Client: What is the target, and where does the binder sit?

Consultant: It is a SWIM-type domain-containing protein from Thermoprotei. The site is a mostly helical surface, with hydrophobic side chains bordered by polar groups and loops. Whatever I say about binding rests on computed structures and interface scores, with no measurements behind it.

Client: The target sequence is: MTSNNTNQVHHVESGGGGQASSVTTKMINKAAWLLSEGRVVKISPYLYYVIGKNSKHLVRYENGKFICTCKGFQEKGVCSHVIAVVTLSELKDADAFLDERIRERISRELRQLYRK

The starting minibinder, 74 residues long, is: MKRIKKAKLFLQVLIQAIYENAVKEGDPWLIEKSEKLMEALEKNPDKFASKFANFSEDKLDELEEAAKEYLKKR

What happens with E62L, in the binder's fourth helix?

Consultant: E62L is far inferior by the score. The glutamate lies against target S21, S22 and V23, hydrogen bonding to the S22 side chain and the backbone of S22 and V23. With leucine, the binder has no reliable predicted placement. This loop probably needs a polar partner, and leucine's side chain cannot form those bonds.

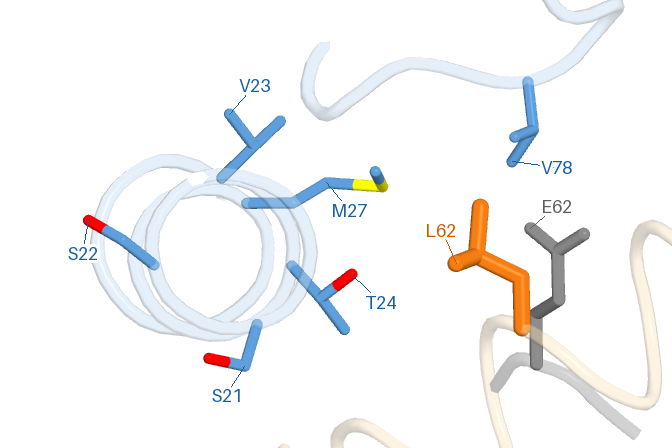
E62L beside target S21, S22 and V23, with the old side chain gray, the new one orange and target residues blue. Dashes in these pictures mark polar contacts in a single prediction; a bond that most other predictions lack is treated as absent in the text.

Client: And I18F, in the first helix?

Consultant: It is expected to hurt badly. Isoleucine nestles against target A32 and L35, whereas the phenylalanine candidate cannot be placed with confidence. Both residues are hydrophobic, so I suspect the ring is too bulky for the space.

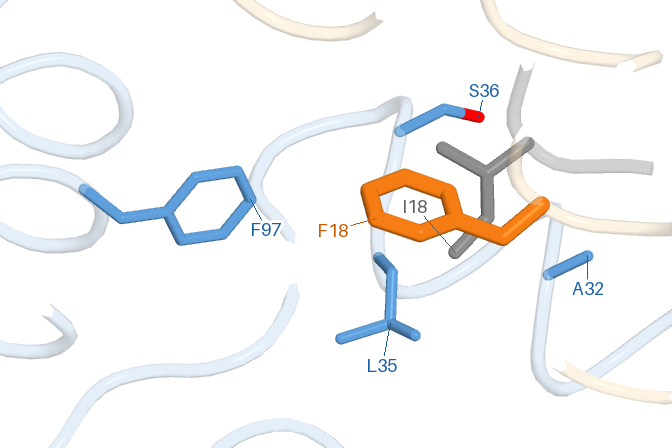
I18F with target A32, L35, S36 and F97.

Client: What about L14F, a turn earlier?

Consultant: By the score, L14F is also far inferior. Leucine sits among target I28, A31, A32 and T87, spanning two helices. No dependable complex emerges with phenylalanine, perhaps because a rigid, flat ring cannot adapt to that hollow.

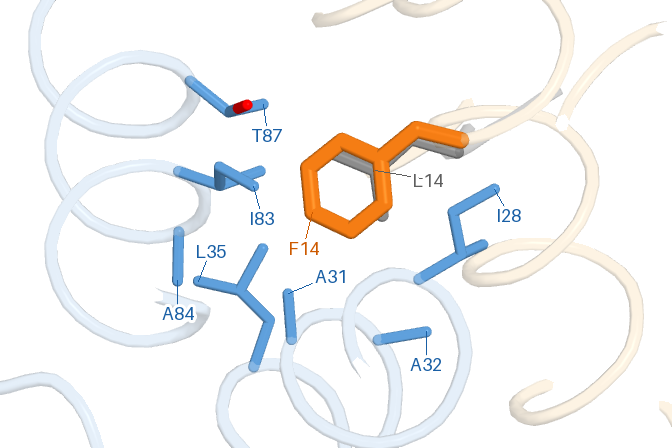
L14F among target I28, A31, A32 and T87.

Client: How does N21L fare, farther along that helix?

Consultant: Expect it to hurt a great deal. Asparagine hydrogen bonds to target S36, and with leucine the binder's position becomes uncertain. Leucine offers nothing to a serine hydroxyl, which may be the cause.

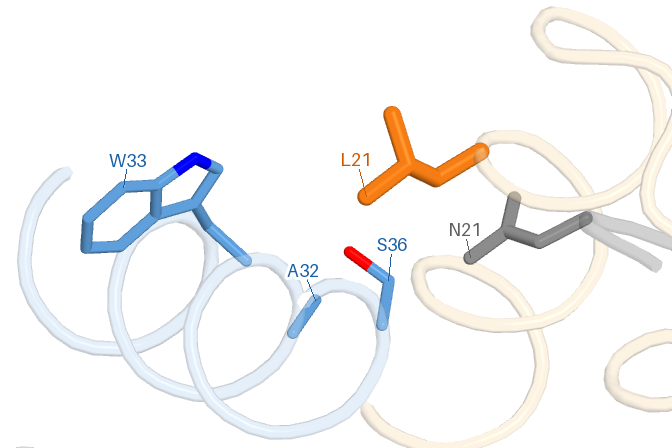
N21L near target A32, W33 and S36.

Client: What does I18Q do?

Consultant: This candidate is far inferior by the score. Isoleucine's packing against target A32 and L35 gives way to an unreliable model of the complex. Since polar glutamine and large phenylalanine both fare poorly, I infer that this spot favors a compact hydrophobic residue.

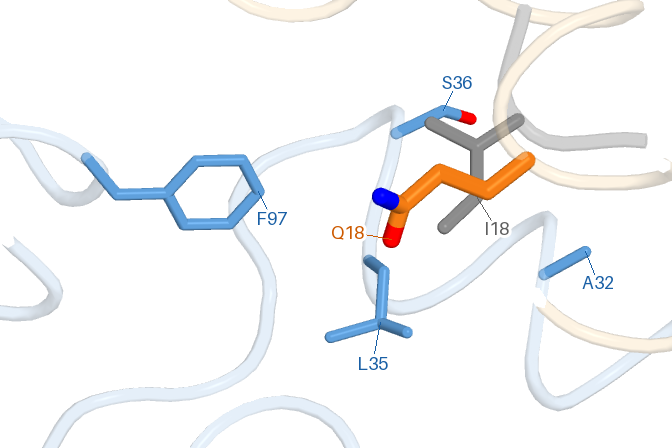
I18Q alongside target A32 and L35.

Client: And L37G, in the second helix?

Consultant: L37G is expected to hurt severely, so the starting design remains the current lead. Leucine rests on target L91, while the glycine candidate finds no convincing position. Glycine removes the side chain and tends to destabilize helices, and either effect could matter.

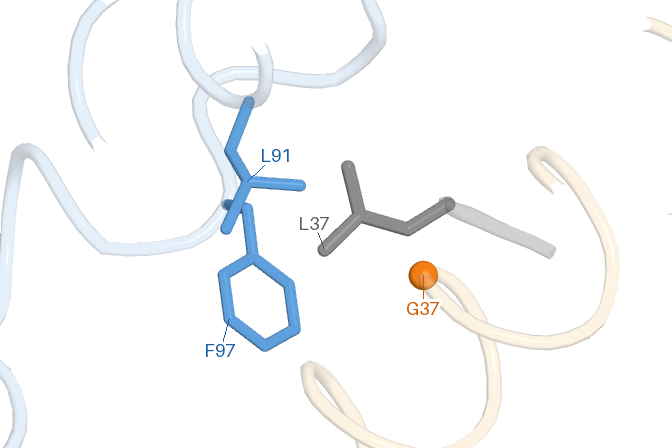
L37G with target L91 and F97.

Client: What comes of Y70W, near the end of the fourth helix?

Consultant: Y70W is superior by the score and becomes the current lead. Tryptophan keeps tyrosine's packing against target T25 and I28 and adds a hydrogen bond to target N29. Its larger ring system carries an NH donor, which plausibly suits this partly polar patch. Elsewhere, binder E62 loses its bond to the target's V23 backbone, so that particular bond appears dispensable.

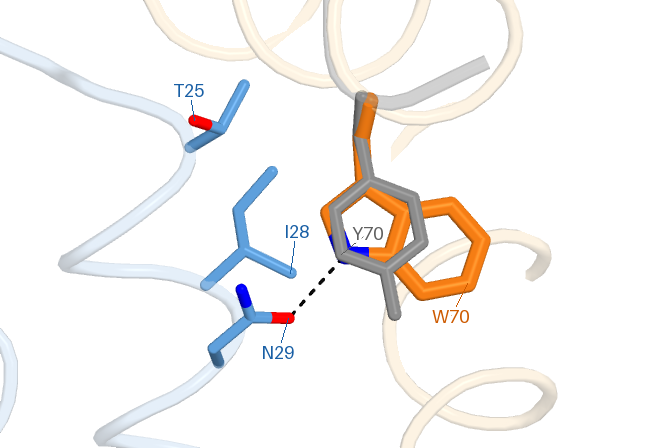
Y70W by target T25, I28 and N29, with the old binder laid onto the new pose.

Client: With W70 in place, what about E65A in the same helix?

Consultant: The score is essentially unchanged, and the edit is not kept. Neither glutamate nor alanine makes a lasting contact with the target here, which probably explains the indifference.

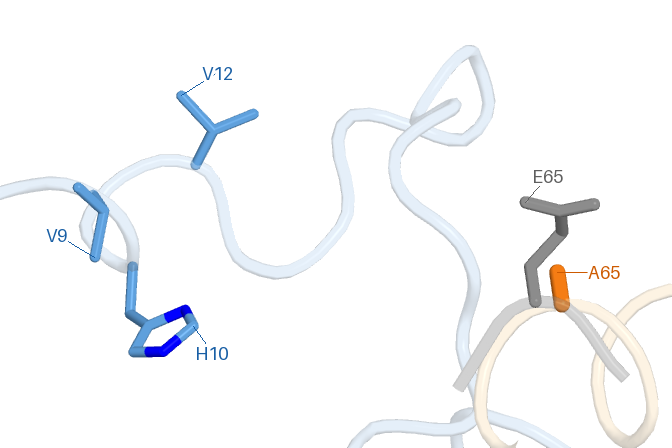
E65A with target V9, H10 and V12.

Client: How about F48L, in the loop before the third helix?

Consultant: It comes out level with the current lead, so F48 stays. Phenylalanine lies against target E90 and L91, while leucine only grazes E90. The ring's extra contact seems to add little.

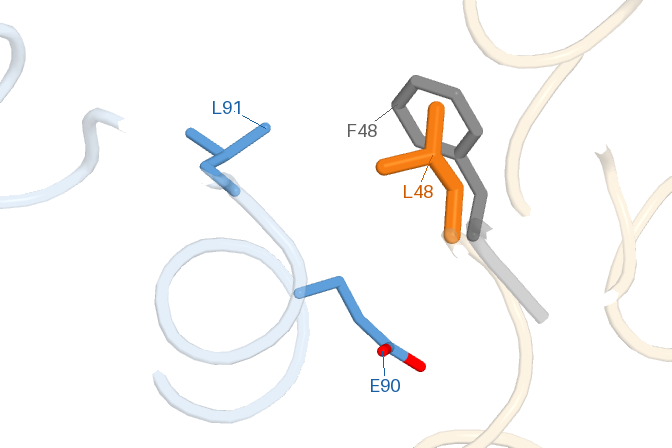
F48L beside target E90 and L91.

Client: And K59F, early in the fourth helix?

Consultant: That edit is expected to hurt greatly. Lysine hydrogen bonds to target S22 and the backbone of target K76, and leans on target V78. With phenylalanine, no trustworthy arrangement is predicted. A flexible carbon chain ending in an amine can both pack and donate hydrogen bonds, and these loops probably call for that combination.

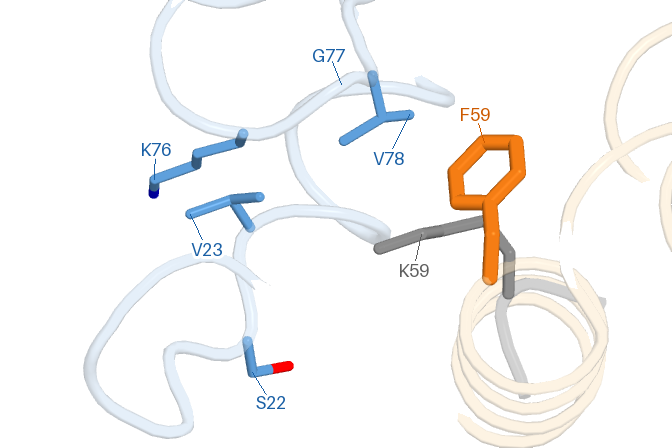
K59F near target S22, K76 and V78.

Client: Back in the first helix, what does N21V give?

Consultant: A candidate that is inferior by the score. Valine still touches target S36, but asparagine's hydrogen bond is gone. Together with N21L, this suggests that hydrophobic contact is a poor substitute for a polar partner here.

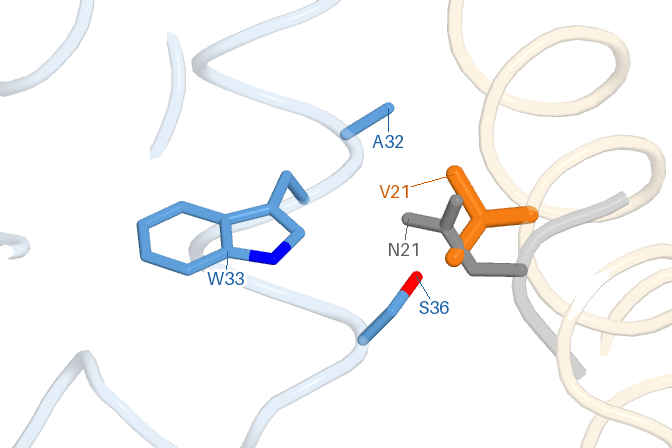
N21V with target A32, W33 and S36.

Client: What happens with L14M?

Consultant: L14M is far superior by the score, and joins Y70W in the current lead. Methionine retains leucine's contacts with target I28, A31, A32 and T87 and also reaches target I83. Its unbranched, flexible chain can probably follow a hollow that phenylalanine's ring cannot. Meanwhile, binder L11 gains contact with target E90, and binder D27 comes near the like-charged target E104, a possible small cost.

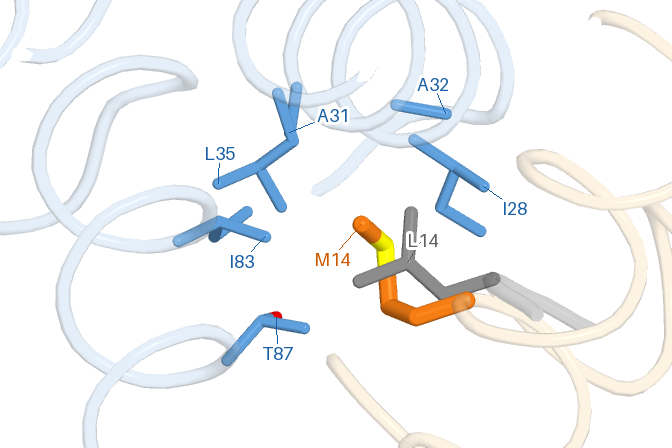
L14M among target I28, A31, A32, I83 and T87.

Client: On that background, how does F48S do?

Consultant: It is expected to hurt. In the current lead phenylalanine only brushes target E90, and serine does the same. Elsewhere, binder F52 loses contact with target T87 while binder L11 gains it, and binder N54 picks up target K65 and a hydrogen bond to the target's F66 backbone. These mixed shifts do not clearly explain the result. Since leucine is tolerated on the previous lead, a hydrophobic residue may support the binder's own loop.

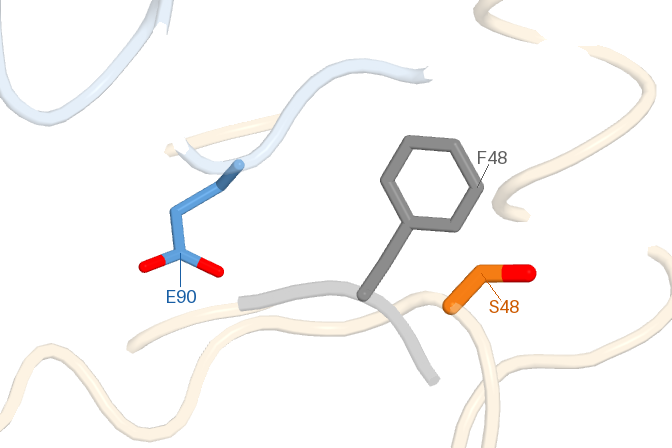
F48S next to target E90.

Client: And W29E, early in the second helix?

Consultant: By the score, W29E is inferior. Tryptophan spreads over target F97, E100 and R101, whereas glutamate holds no steady contact. Binder D27 is no longer close to target E104, but any relief from repulsion apparently fails to repay the loss of that broad surface.

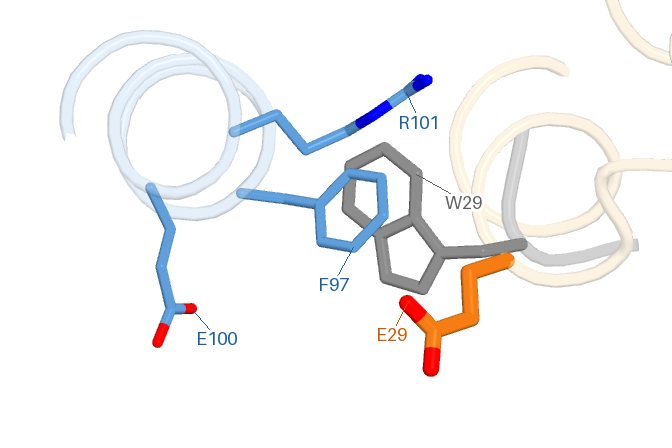
W29E with target F97, E100 and R101.

Client: What about L30Y, next door?

Consultant: Expect L30Y to hurt substantially. Leucine fits against target S36, F97 and R101. Tyrosine keeps the latter two and hydrogen bonds to R101, but loses S36. Binder L37 gains target F97, while binder W29 loses target E100 and R101. The larger ring may disrupt its neighbor's packing, costing more than the new bond returns.

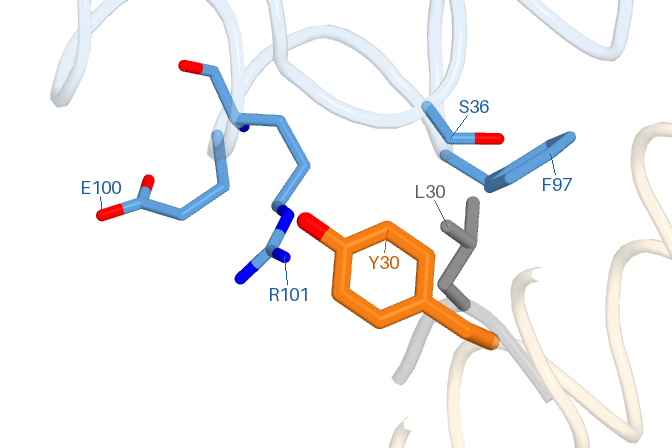
L30Y amid target S36, F97, E100 and R101.

Client: How does E25Q fare, at the end of the first helix?

Consultant: It is expected neither to help nor to hurt, and is not carried forward. Glutamate has no persistent target contact in the current lead, while glutamine hydrogen bonds to target E37. That bond brings no evident gain, possibly because water competes for it.

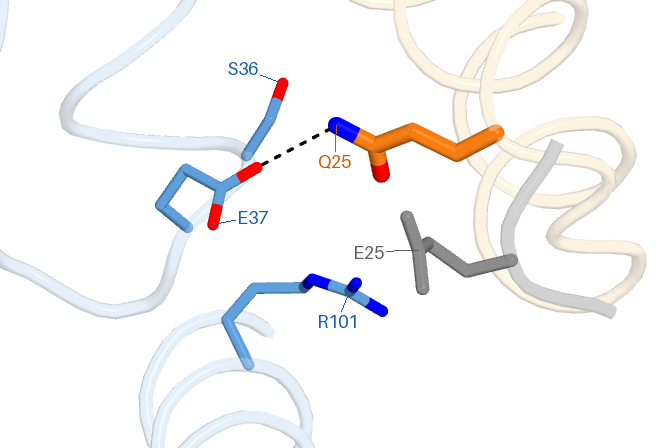
E25Q near target S36, E37 and R101.

Client: Which design is best overall?

Consultant: The one carrying L14M and Y70W. It is far superior to the start by the score, and its interface is predicted with confidence. Its sequence is: MKRIKKAKLFLQVMIQAIYENAVKEGDPWLIEKSEKLMEALEKNPDKFASKFANFSEDKLDELEEAAKEWLKKR

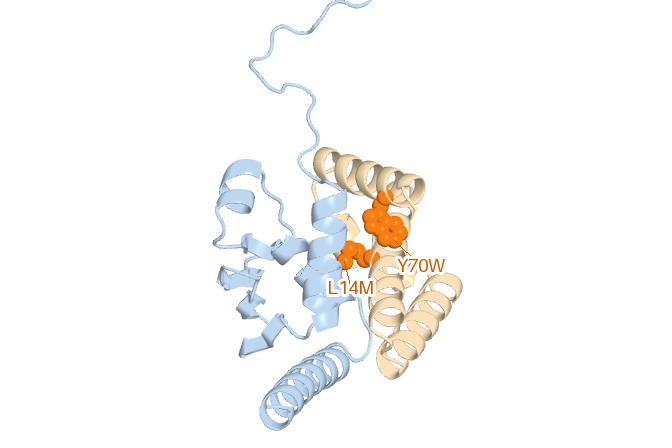
The whole final complex, with the target pale blue, the binder pale orange and the L14M and Y70W side chains as orange spheres.

Client: So what does this target want from a binder?

Consultant: The predictions favor closely fitted hydrophobic side chains at the center: flexible methionine at binder position 14, reaching target I83, and compact isoleucine at 18, against target A32 and L35. In the binder's second helix, they favor broad W29 and aliphatic L30 around target F97 and R101, with binder L37 on target L91.

Around that center, they favor hydrogen bonding side chains: binder N21 for target S36, binder K59 and E62 for the target loops, and binder W70, which combines packing with a bond to target N29. Binder positions 25 and 65 tolerate the edits tried, while 48 accepts leucine but not serine.

They disfavor the aromatic rings tried at binder positions 14, 18 and 30, hydrophobic replacements at 21, 59 and 62, polar ones at 18 and 29, and glycine at 37. An added hydrogen bond looks most promising when the surrounding packing survives.